A threonine in a loop of the target, a CBS domain-containing protein from Pseudomonadota, lies where two helices of a 93-residue minibinder meet its surface. Every structure and binding effect described here is computed rather than measured.

Target sequence: MVSTLHAAGVGTQENRTRRRFMTYTRLPARSLDQNAGLLRPACILPERVGLENPALDVMTDFRRLTAFIATPGDTITQAEERMIRRKVRLLFVMDTLDRVAGLITSTDIQGEKPLKIVQSRGIRRDEVLVADIMTPVDRLEAVDFDDIAHARVGHVLETLKARGRQHALVIEHTEGRQMVRGLLSLSQLCKQLGVTVETTEVADTFLEIEQQLAHV

Starting binder: PSAMELAREFIDLLYAAGAEDAIPGLPPSASAAFRKSMYRLAPRVDELVRAGYTAEELLEEFRRMIEEQIRRFPGARGKLERILELAEEAAAQ

Here is the predicted structure of the unmutated complex.
Amino acid sequence: MVSTLHAAGVGTQENRTRRRFMTYTRLPARSLDQNAGLLRPACILPERVGLENPALDVMTDFRRLTAFIATPGDTITQAEERMIRRKVRLLFVMDTLDRVAGLITSTDIQGEKPLKIVQSRGIRRDEVLVADIMTPVDRLEAVDFDDIAHARVGHVLETLKARGRQHALVIEHTEGRQMVRGLLSLSQLCKQLGVTVETTEVADTFLEIEQQLAHV
Amino acid sequence: PSAMELAREFIDLLYAAGAEDAIPGLPPSASAAFRKSMYRLAPRVDELVRAGYTAEELLEEFRRMIEEQIRRFPGARGKLERILELAEEAAAQ
């Protein structure tokens, strides 16, 4: 479609003398309302969802939100400092070939994983690397964006439950390469579903979620 | 092989070494330092290919990197020599 339409009568003769070029008119403009707000580039997800909501309502979308990164050789101290500085709780672990190696969260760093590495390997905590405690890419689910775009929140829950995963990646193909487009997170899902989970075991988490949803 | 293809092979060799839980011949703290060093060498290989090094120049510099690591971690000589052997085989194809 030609992007410019001309009002009948006014300016018609001038437009005909410029037949080689598309003629642009200014867009209509008006004064800003006194109570106008500003949209922010924050991820704008609904505070609450149900199982029937579109799956996109629970996806962190990396076309709209910057993902921050760590490398496999970073120490967990460096990763934690980066999370604090960037005000995020999750970093993608990227290798130097720009491939996803895994995910690391503040929960990973603050939980039991570093202690287990220290004990089993006899090293100091400041020697523990991101690669040692990250969730490696082979333990992450990947779902196609096209499937998510037509799915419901209930499908997301079942997807995470099927393998007992806390995270799943949403992928699309860009220029012939698989690219991570988004993130599905069990913790974010619970928050938006209004479910409070007391356990740290993933399997028990799904049981609590289903119990709360089945009888409300 | 192109310099980029060779760099990918070298980087994969370094990441595989960094991912091993234990390195025979090294105590735990030296093993941790060795693994960290392997992870840190991978970006240096990438920097060289981005700087326009040829495959021959890349192999020469990689050899120097590995030889330096052998001096730093003598207990890992066997593993480091195997890495270099595989890198040379990749370059010869």

Each mutant is built on the working design, the best so far, and compared with it. At the start, binder Tyr15 in helix 1 rests against target Asp95 and hydrogen bonds to the backbone of target Thr96. Binder Asp21, in a loop, forms a salt bridge with target Arg121. If we change tyrosine 15 to glutamate and aspartate 21 to glycine, should we expect improvement?

Prediction: Yes, and both substitutions carry forward. Glu15 hydrogen bonds to both the backbone and side chain of Thr96, which may offset having a like charge near Asp95. Gly21 gives up the salt bridge, while binder Arg35 gains contact with target Leu129. Neither substitution can be credited alone.

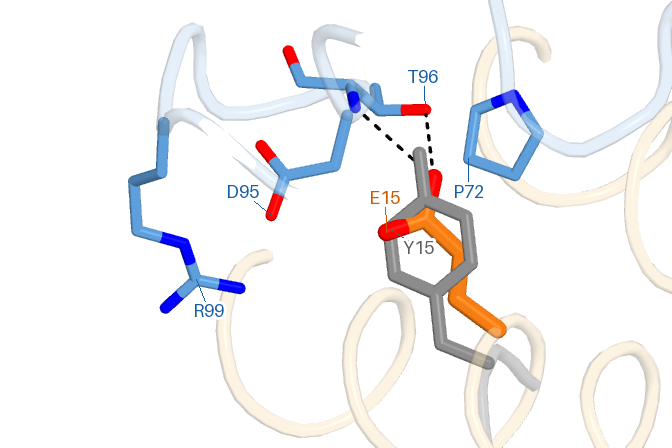
Tyrosine 15 to glutamate, with the old side chain gray, the new one orange, and target Pro72, Asp95, Thr96 and Arg99 blue. Throughout, dashed lines are the polar contacts of just the one model drawn; a bond that most other predictions lack is treated as absent in the text.

Binder Gly21 only grazes target Arg121, as Ala42 in binder helix 2 does target Thr96. Would glycine 21 to tyrosine with alanine 42 to histidine disrupt binding?

Prediction: Yes, severely. No reliable bound arrangement emerges. Either ring might crowd the interface, but their effects cannot be separated.

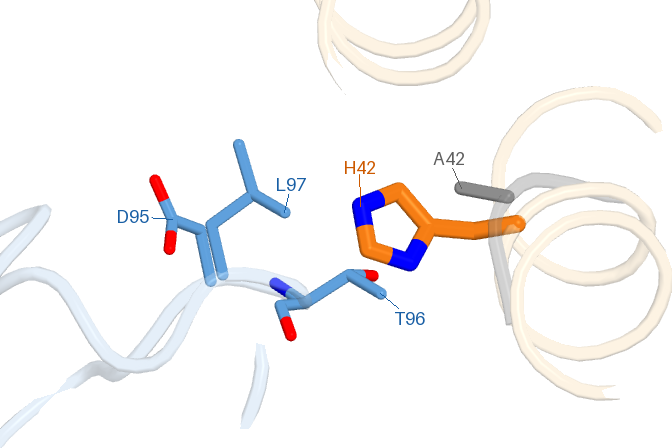
Alanine 42 to histidine, laid onto the earlier pose beside target Asp95, Thr96 and Leu97.

Changing only alanine 42 to glycine removes the methyl group near target Thr96. Is this mutant a stronger or weaker binder than the working design?

Prediction: Much weaker. The binder has no dependable placement, perhaps because flexible glycine destabilizes helix 2.

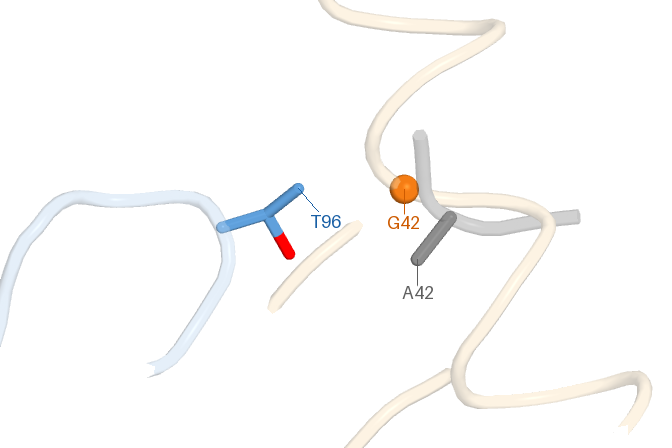
Alanine 42 to glycine beside target Thr96.

Does the binder bind better with alanine 42 to asparagine, which replaces that same methyl with a polar side chain?

Prediction: No, far worse. The modelled complex is again uncertain. This position seems to prefer a compact, nonpolar residue that favors a helix.

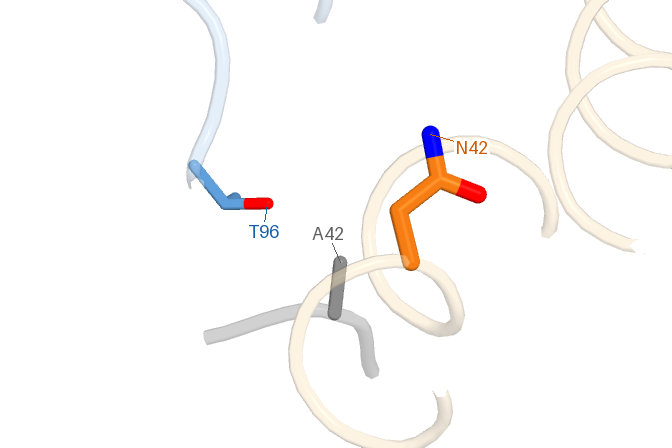
Alanine 42 to asparagine near target Thr96.

Binder Arg35, in helix 2, pairs with target Asp132, leans on Leu129 and lies near the positive Arg121. If we change arginine 35 to lysine, should we expect improvement?

Prediction: No, expect a steep decline. The charge is preserved, yet no convincing complex forms. Arginine's reach and broad hydrogen-bonding tip may be needed to engage Asp132.

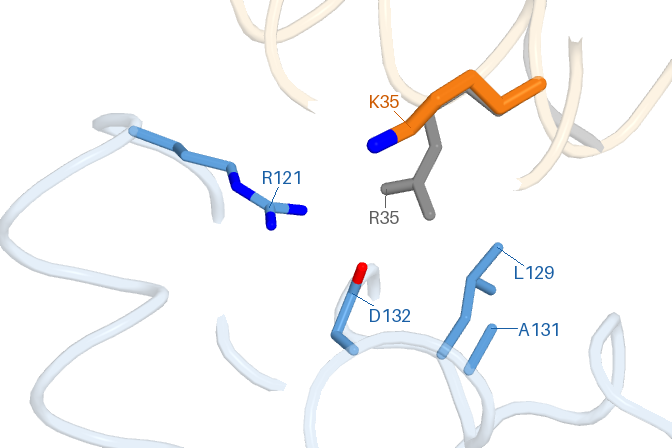
Arginine 35 to lysine, overlaid on the earlier pose with target Arg121, Leu129, Ala131 and Asp132.

Pro43, in binder helix 2, just brushes target Thr96. Would proline 43 to asparagine disrupt binding?

Prediction: Yes, computed binding weakens, although Asn43 gains a hydrogen bond to Thr96. That bond may not repay the cost of stripping water from the amide.

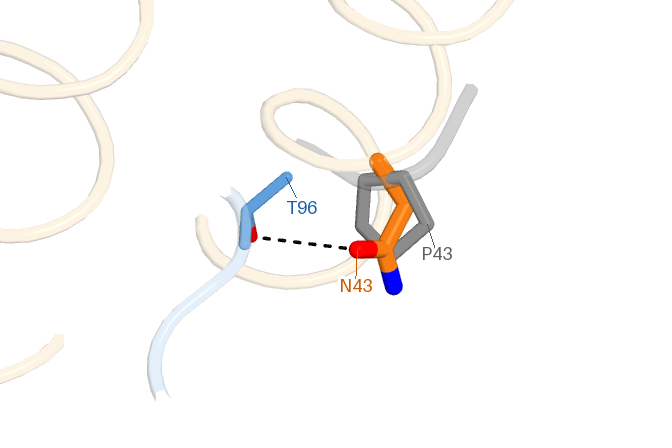
Proline 43 to asparagine next to target Thr96.

Earlier in that helix, Pro28 skims target Arg121, Gly122 and Ile123. Is the proline 28 to lysine mutant a stronger or weaker binder?

Prediction: Much weaker. Its placement on the target becomes unreliable. A long, positive side chain may fit poorly beside Arg121, or proline may help shape the start of the helix.

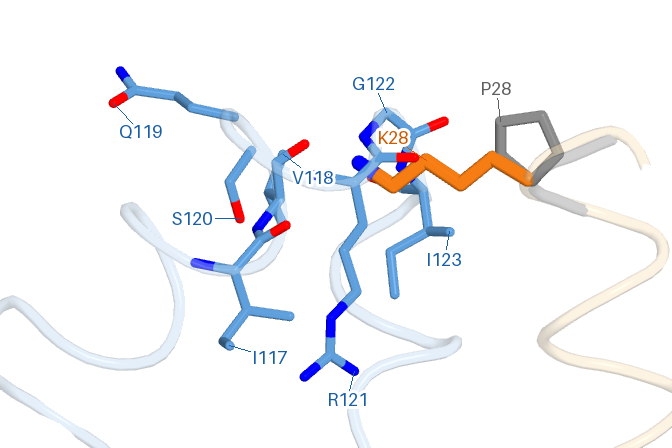
Proline 28 to lysine, superimposed on the earlier pose near target Arg121, Gly122 and Ile123.

Binder Asp46, also in helix 2, sits against target Thr96. Does the binder bind better with aspartate 46 to leucine?

Prediction: Yes, far better, and Leu46 joins the working design. It keeps the contact, and binder Ala42 now settles against Thr96 too. Leucine probably suits the threonine's methyl group and avoids the cost of partly burying a charge.

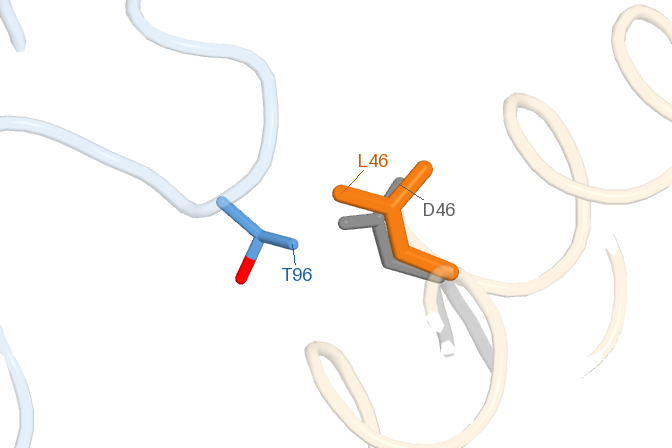
Aspartate 46 to leucine beside target Thr96.

Ser29, in binder helix 2, makes glancing contact with target Glu127. If we change serine 29 to aspartate, should we expect improvement?

Prediction: No, expect a decline. Asp29 finds no lasting partner on the target, plausibly because it and Glu127 repel each other.

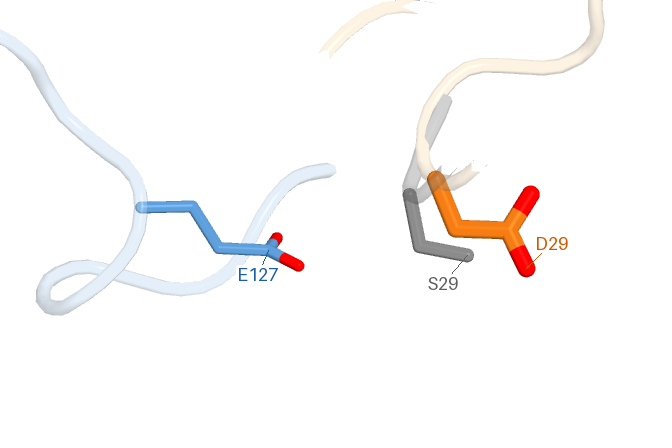
Serine 29 to aspartate near target Glu127.

Ala16, in binder helix 1, has no consistent target contact, while Ala42 rests on target Thr96. Would alanine 16 to glutamate with alanine 42 to proline disrupt binding?

Prediction: Yes, modelled binding suffers. Glu16 gains no partner and Pro42 still meets Thr96, so the contacts do not explain the loss. Proline may strain the helix, though either substitution could be responsible.

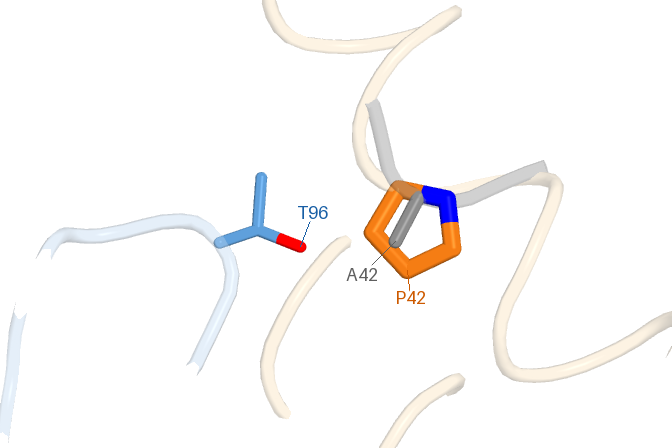
Alanine 42 to proline beside target Thr96.

Binder Lys36, in helix 2, lies against target Leu129. Is the lysine 36 to threonine mutant stronger or weaker than the working design?

Prediction: Neither, it is about on par, and Lys36 stays. The shorter Thr36 scarcely reaches Leu129, suggesting that this contact contributes little.

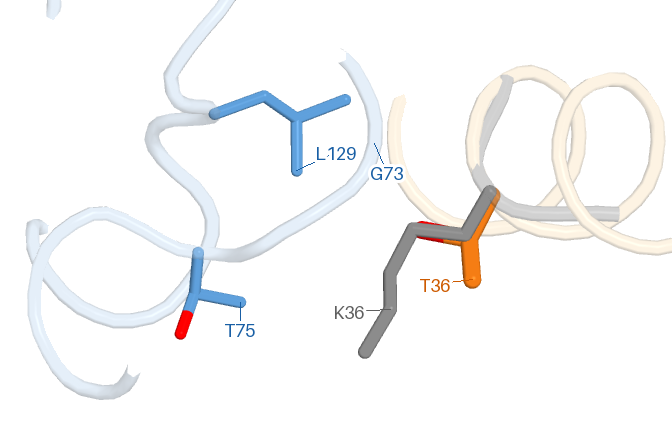
Lysine 36 to threonine with target Gly73, Thr75 and Leu129.

Binder Glu15 hydrogen bonds to target Thr96 near Asp95, and binder Leu46 presses on the same threonine. Does the binder bind better with glutamate 15 to arginine and leucine 46 to alanine?

Prediction: No, far worse. Although arginine could attract Asp95, no trustworthy complex results. Losing leucine's bulk, losing glutamate's hydrogen bonds or placing a positive charge near target Arg99 could each contribute.

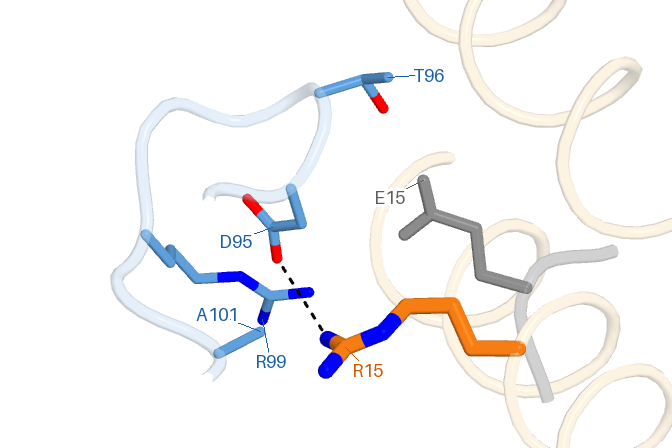
Glutamate 15 to arginine among target Asp95, Thr96, Arg99 and Ala101.

Binder Asp12, in helix 1, forms a salt bridge with target Arg99. Binder Arg35 forms another with target Asp132 while touching Leu129. If we change aspartate 12 to arginine and arginine 35 to serine, should we expect improvement?

Prediction: No, expect a large decline. Arg12 holds no stable contact and Ser35 only grazes Leu129. Binder Pro28 and Tyr39 gain contacts with target Gly122 and Ala131, respectively, but the lost salt bridges likely outweigh these. How much each bridge matters is unresolved.

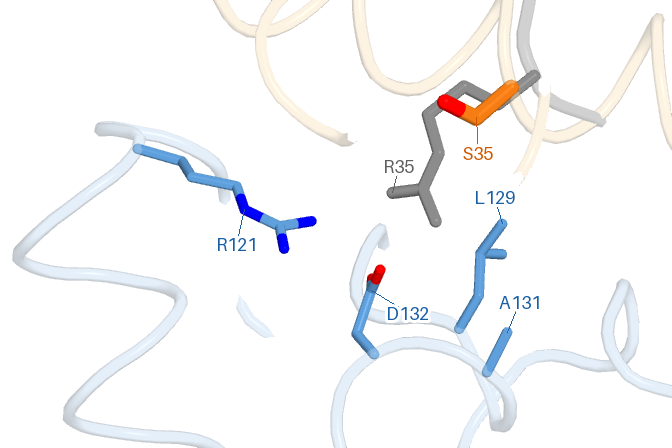
Arginine 35 to serine with target Arg121, Leu129, Ala131 and Asp132.

Binder Glu15 still holds target Thr96 through hydrogen bonds, with its charge close to Asp95. Would glutamate 15 to histidine disrupt binding?

Prediction: Yes, weaker binding is expected. His15 lies against Asp95 and Thr96 and keeps the side-chain hydrogen bond, but loses the backbone one. Binder Tyr39 gains contact with target Ala131, and binder Pro43 with Thr96. Bonding to both parts of the threonine may be worth more than the added packing.

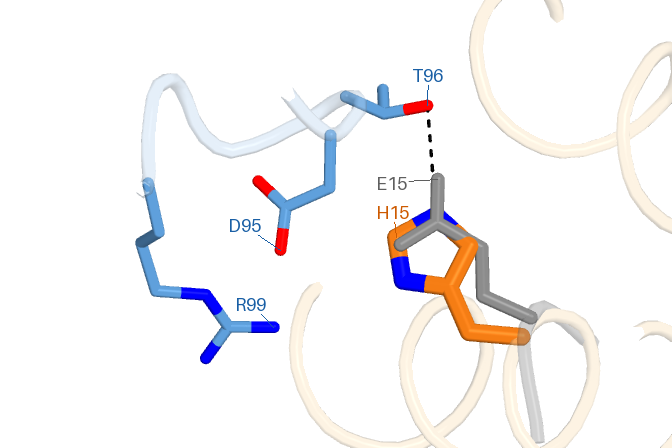
Glutamate 15 to histidine near target Asp95, Thr96 and Arg99.

Ala32, in binder helix 2, touches target Glu127. Is the alanine 32 to valine mutant a stronger or weaker binder?

Prediction: Stronger, and the substitution is kept. Val32 reaches target Ile123 as well as Glu127, although binder Tyr39 loses contact with target Leu129. The added nonpolar surface against isoleucine probably explains the gain.

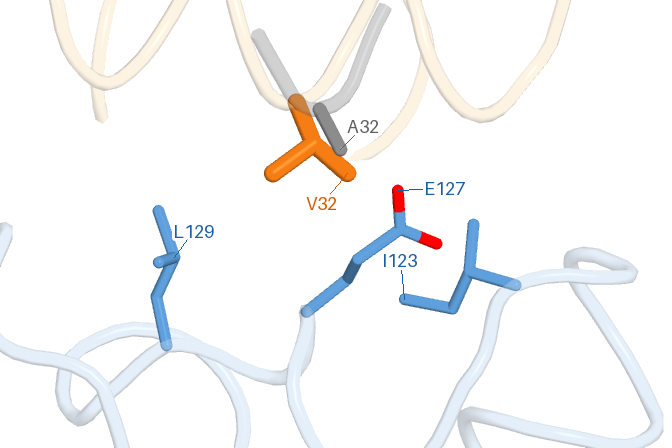
Alanine 32 to valine with target Ile123, Glu127 and Leu129.

The best design overall combines tyrosine 15 to glutamate, aspartate 21 to glycine, alanine 32 to valine and aspartate 46 to leucine. Its interface is modelled with confidence, and it is predicted to bind far better than the start.

Final binder: PSAMELAREFIDLLEAAGAEGAIPGLPPSASVAFRKSMYRLAPRVLELVRAGYTAEELLEEFRRMIEEQIRRFPGARGKLERILELAEEAAAQ

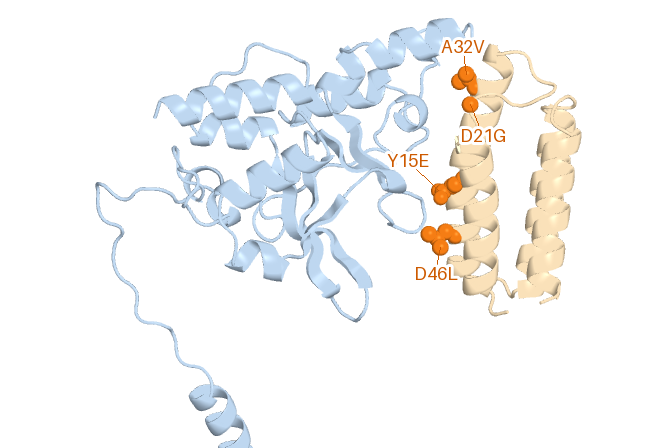
The whole final complex, with the target pale blue, the binder pale orange and side chains that differ from the start as orange spheres.

The predictions favor a binder that surrounds target Thr96, with glutamate at position 15 for hydrogen bonds, leucine at 46 for nonpolar packing, and compact Ala42 and Pro43 alongside. Nearby, binder Arg8 and Ile11 cover target Leu97. Along helix 2, they favor a modest hydrophobic side chain at 32 against target Ile123 and a neutral serine at 29 that hydrogen bonds to target Glu127, while binder Tyr39 rests on target Pro72 and Gly73. They also favor keeping the salt bridges from binder Asp12 and Arg35 to target Arg99 and Asp132.

Binder position 36 tolerates threonine, but the predictions discourage lysine at 28 or 35, aspartate at 29, histidine at 15, asparagine at 43, and glycine or asparagine at 42.